A phenylalanine at the end of a helix sat in the middle of this site on the PWI domain of human serine/arginine repetitive matrix protein 1, with an acidic stretch on one side and basic residues on the other. Every structure and binding effect described here was computed, not measured.

Target: QLKFAECLEKKVDMSKVNLEVIKPWITKRVTEILGFEDDVVIEFIFNQLEVKNPDSKMMQINLTGFLNGKNAREFMGELWPLLLSAQENIAGIPSAFLEL

Starting antibody Fv: VH: QVQLVQSGAEVKKPGSSVKVSCKASGGSFDDVTYSWVRQAPGQGLEYLGEVDPEEGFENYNKKFKGRVTITADKSTSTAYMELSSLRSEDTAVYYCARSSPDATIVGDRFAYWGQGTMVTVSS VL: DVVMTQSPLSLPVTLGQPASISCRSSQSFKSKSGESYLNWFQQRPGQSPRRLIYKASERASGVPDRFSGSGSGTDFTLKISRVEAEDVGVYYCMQLLQLQRTFGQGTKLEIK

Numbering is sequential along each chain. Antibody residues carry a VH or VL label, and unlabelled ones, like that central Phe66, are the target's. Each mutant was made from the reference, the best design so far, and compared with it.

Mutating VH Ile105 to Phe and VL Ser31 to Tyr greatly improved predicted binding. Both old side chains had only grazed the target, whereas the phenylalanine rested against Leu34 and Phe36, and the tyrosine against Asp39, Val40 and Glu43. Either ring, or both, may have helped by filling unused space. This mutant became the reference.

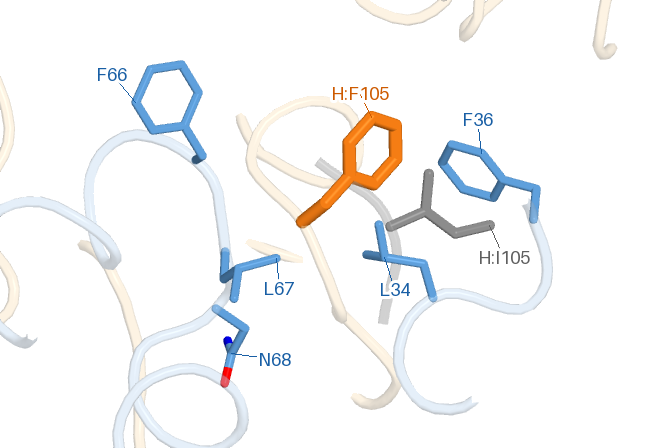
VH Ile105 (gray) to Phe (orange) near target Leu34 and Phe36 (blue), with the old binder overlaid on the new pose. Each close-up shows one of several predicted models, with close polar atoms joined by dashes; the text counts only contacts that most of the models share.

VH Phe57 to Asp was predicted to be very harmful. The ring had covered Thr64 and Gly65, and without it the complex could not be modelled reliably. A short, charged side chain was probably a poor cover for the flat surface a glycine leaves.

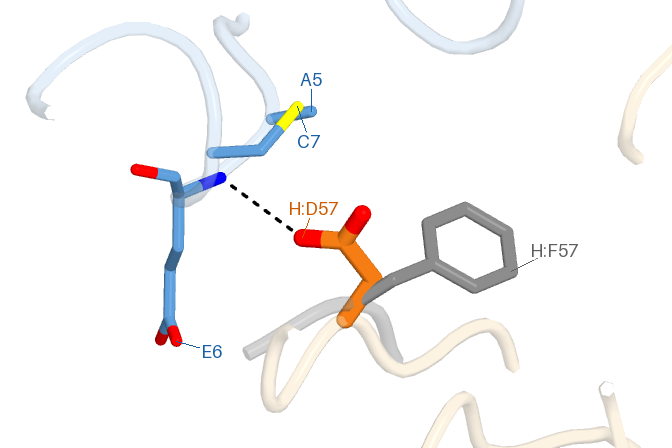
VH Phe57 to Asp near target Ala5, Glu6 and Cys7, with the old binder overlaid on the new pose.

VH Val106 to Met underperformed badly in silico. Valine had both leaned on Phe66 and shared a backbone hydrogen bond with it. Methionine reached on to Leu67 and Asn68, but that bond vanished, as did one from VH Thr104 to Asn68, suggesting that the longer side chain displaced the loop.

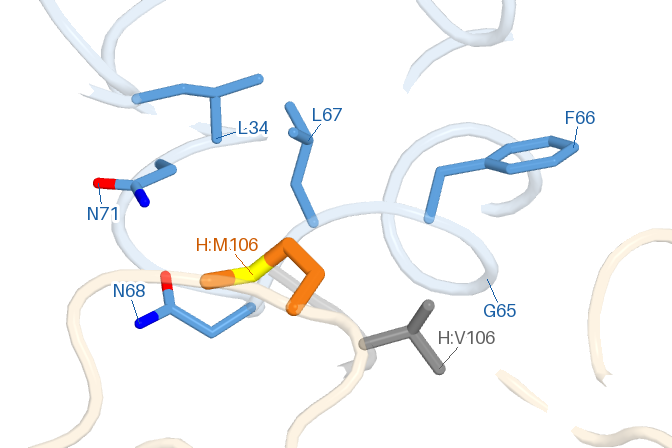
VH Val106 to Met beside target Phe66, Leu67 and Asn68.

Combining VH Phe57 to His with VH Val106 to Trp was computed to be highly unfavorable. The original residues had lain against Thr64, Gly65 and Phe66. No dependable binding arrangement emerged, so contacts could not say whether histidine's polarity or tryptophan's bulk was responsible.

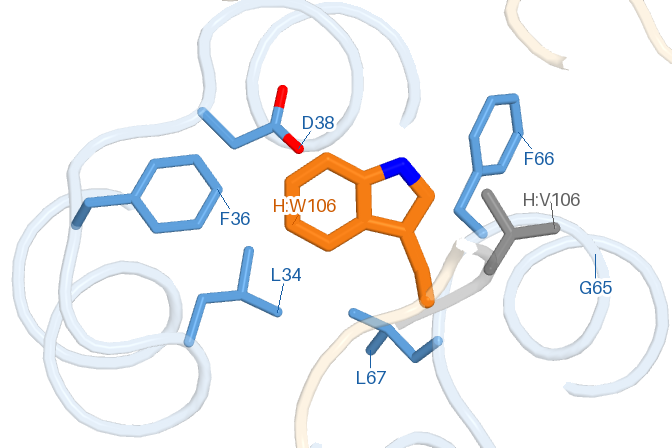
VH Val106 to Trp with target Phe36, Gly65 and Phe66.

With VH Phe57 to Tyr, VH Thr104 to Val and VH Phe105 to Thr, predicted binding was reduced. Tyrosine kept the old ring's contacts and valine added Leu34, but threonine at VH 105 no longer reached Phe36. Losing that aromatic pairing was a plausible cause, though not an isolated one.

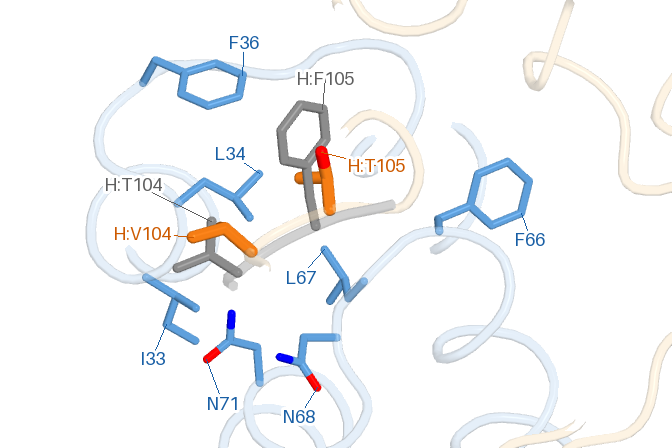
VH Phe105 to Thr and VH Thr104 to Val near target Leu34, Phe36 and Asn68.

A mutant carrying VH Glu55 to Asn, VL Tyr31 to Lys and VL Ser36 to Ile outperformed the reference in silico. Asparagine traded a salt bridge with Arg73 for a hydrogen bond and let go of Gln60. Lysine stayed against Val40 while pairing its charge with Glu43, and isoleucine settled onto Phe36 and Asp38, where serine had only brushed Phe36. The VL gains may have outweighed the lost salt bridge. All three mutations were carried forward.

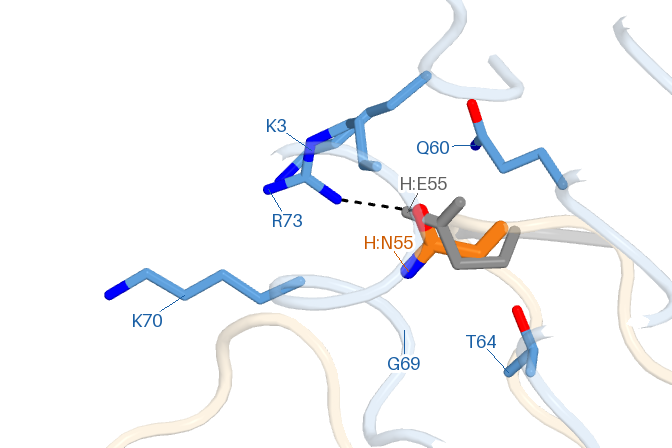
VH Glu55 to Asn near target Gln60, Gly69 and Arg73.

VH Val106 to Thr, VL Lys32 to Arg and VL Tyr37 to Phe were together expected to hurt severely. Threonine lost the backbone bond to Phe66. Phenylalanine, lacking tyrosine's hydroxyl, gave up the hydrogen bond to Asp38 and left Val40 and Phe66 for Phe36. The arginine's new salt bridge with Asp38 evidently could not compensate.

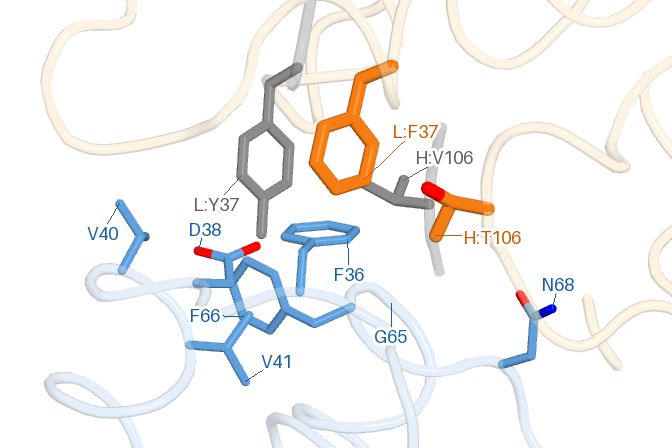
VL Tyr37 to Phe and VH Val106 to Thr around target Phe36, Asp38 and Phe66.

Mutating VH Gly56 to Val, VH Thr104 to His and VH Val106 to Gly sharply reduced predicted binding. The new valine found Leu2, Phe4 and Ile61, but VH 104 and VH 106 lost their hold on Asn68 and Phe66. Extra packing at the edge seemed a poor substitute for those central backbone bonds.

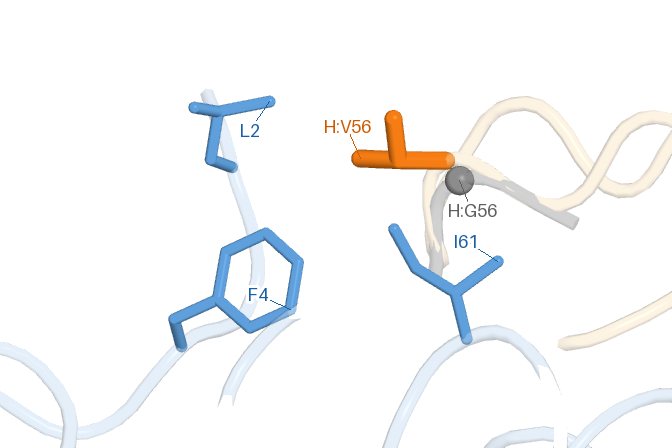
VH Gly56 to Val beside target Leu2, Phe4 and Ile61.

VH Thr104 to Val alone was predicted to be harmless, but no better, and was not kept. The backbone bond to Asn68 survived and valine added contact with Leu34, while VH Asp52 slipped off Thr64. Threonine's hydroxyl therefore looked dispensable.

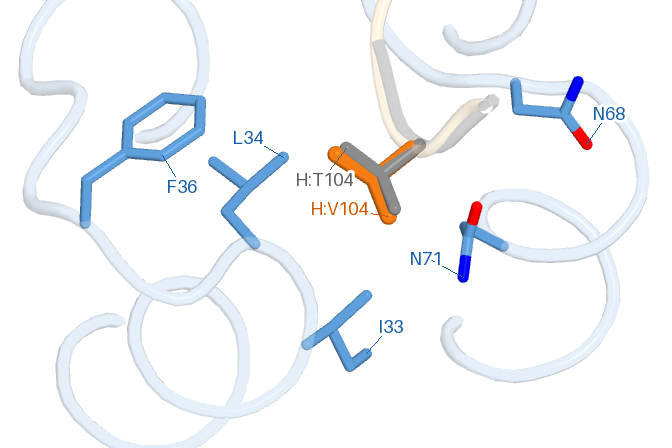
VH Thr104 to Val near target Leu34 and Asn68.

The pair VH Glu54 to Phe and VL Leu97 to Trp was computed to be strongly unfavorable. Phenylalanine kept the backbone bond to Lys3 but could not replace the salt bridge, and tryptophan only skimmed Val40, where leucine had packed. VL Lys31 also lost its salt bridge with Glu43, so the bulky ring may have disturbed its neighbours.

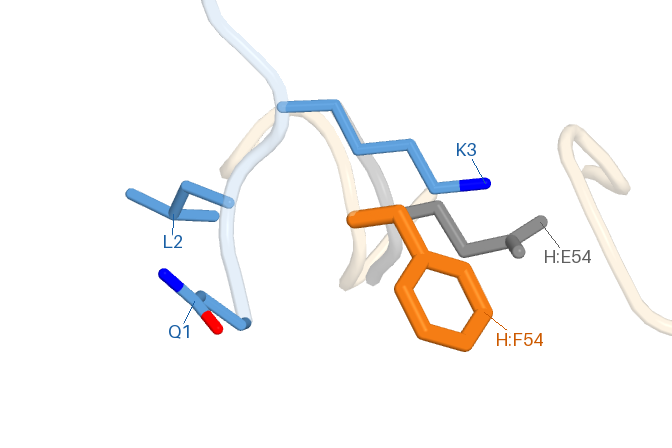
VH Glu54 to Phe beside target Gln1, Leu2 and Lys3.

VH Thr104 to Val, VH Phe105 to Ile and VL Lys31 to Ser together underperformed by a wide margin in silico. Isoleucine touched Leu34 instead of Phe36, and serine exchanged Val40 and Glu43 for a hydrogen bond to Asp39. Since the valine had been neutral alone, the two reversions were the likelier cause.

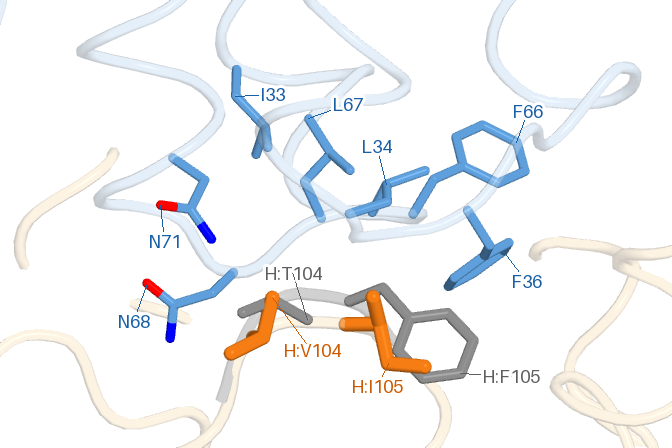
VH Thr104 to Val and VH Phe105 to Ile near target Leu34, Phe36 and Asn68.

For VH Asn55 to Glu, VH Phe105 to Ile and VL Lys31 to Ser, predicted binding was again greatly reduced. Glutamate recovered its bond to Gln60 and its salt bridge with Arg73, but the other two positions lost Phe36, Val40 and Glu43 as before. Those contacts apparently mattered more.

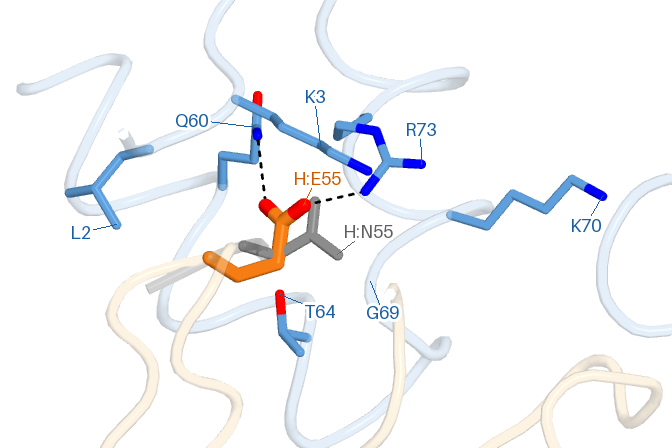
VH Asn55 to Glu near target Gln60, Thr64 and Arg73.

VL Lys31 to Trp was predicted to be harmful, though with some doubt. Tryptophan covered Asp39 and Val40 but offered Glu43 only a hydrogen bond in place of the salt bridge. A positive charge may have suited this acidic patch better than a large ring.

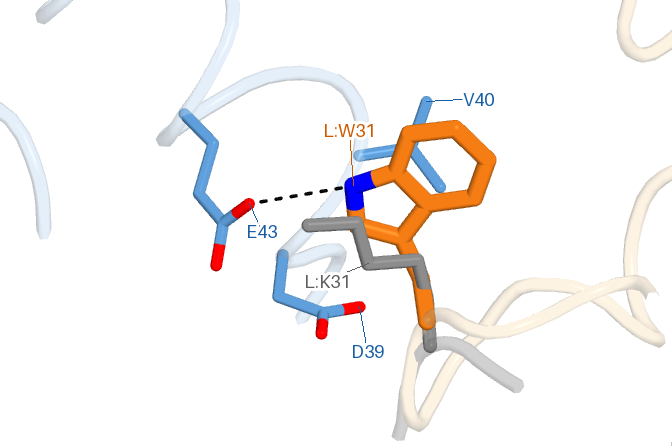
VL Lys31 to Trp beside target Asp39, Val40 and Glu43.

VH Glu54 to Tyr was computed to be probably unfavorable. The residue abandoned Lys3 to lie against Lys70 and Arg73, and Arg73 lost its bonds to VH Asp31 and VH Asn55. As with phenylalanine here, a ring seemed unable to make up for the lost charge pair.

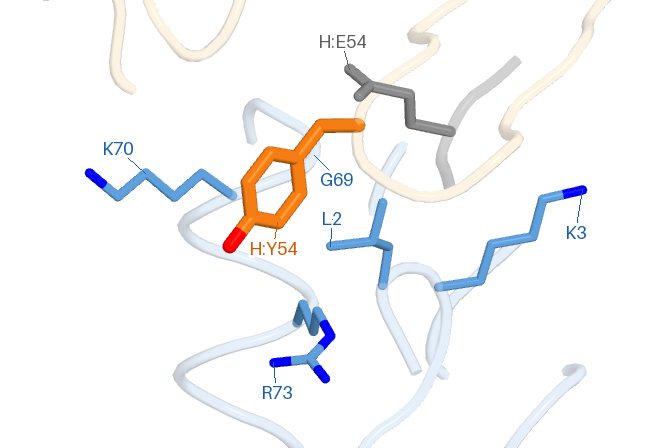
VH Glu54 to Tyr with target Lys3, Lys70 and Arg73.

VH Thr104 to Gln was expected to help slightly, and was kept. The backbone bond to Asn68 remained, joined by a backbone hydrogen bond to Asn71. That addition may explain the small gain, although it had also appeared in poorer mutants with other changes.

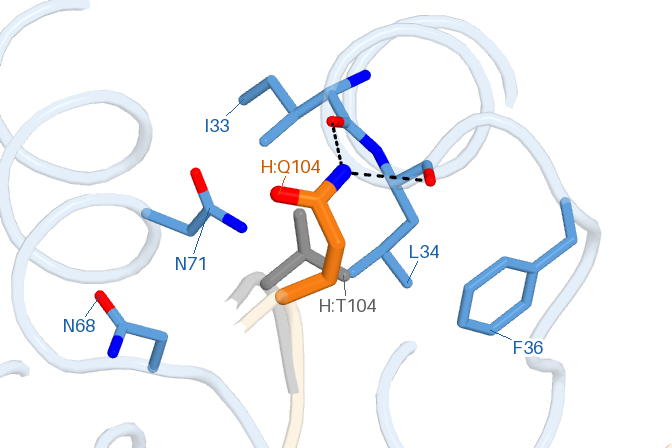
VH Thr104 to Gln near target Leu34, Asn68 and Asn71.

This mutant was the best overall, with predicted binding greatly improved over the start. It carried VH Glu55 to Asn, VH Thr104 to Gln, VH Ile105 to Phe, VL Ser31 to Lys and VL Ser36 to Ile.

Final design: VH: QVQLVQSGAEVKKPGSSVKVSCKASGGSFDDVTYSWVRQAPGQGLEYLGEVDPENGFENYNKKFKGRVTITADKSTSTAYMELSSLRSEDTAVYYCARSSPDAQFVGDRFAYWGQGTMVTVSS VL: DVVMTQSPLSLPVTLGQPASISCRSSQSFKKKSGEIYLNWFQQRPGQSPRRLIYKASERASGVPDRFSGSGSGTDFTLKISRVEAEDVGVYYCMQLLQLQRTFGQGTKLEIK

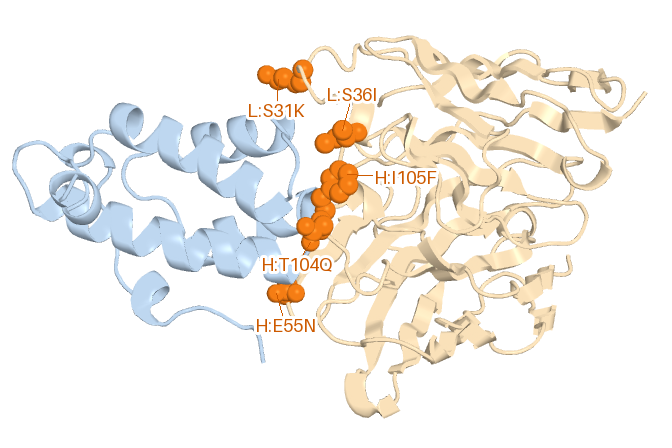
The final complex, with the target pale blue, the binder pale orange and side chains that differ from the start as orange spheres.

The predictions favored a close hydrophobic fit at the centre: a compact valine at VH 106 on Phe66, phenylalanine at VH 57 over Thr64 and Gly65, and phenylalanine at VH 105 with isoleucine at VL 36 against Phe36, though those last two were only tested alongside other mutations. VH 104 accepted threonine, valine or, marginally better, glutamine, each preserving the backbone bond to Asn68.

Around that centre, they favored complementary polar groups: lysine at VL 31 for Glu43, tyrosine at VL 37 for Asp38, probably glutamate at VH 54 near Lys3, and VH Asp31 and VH Asn55 for Arg73. They argued against aspartate at VH 57, a longer side chain at VH 106, and added bulk that came at the price of a salt bridge or the backbone bonds to Phe66 and Asn68.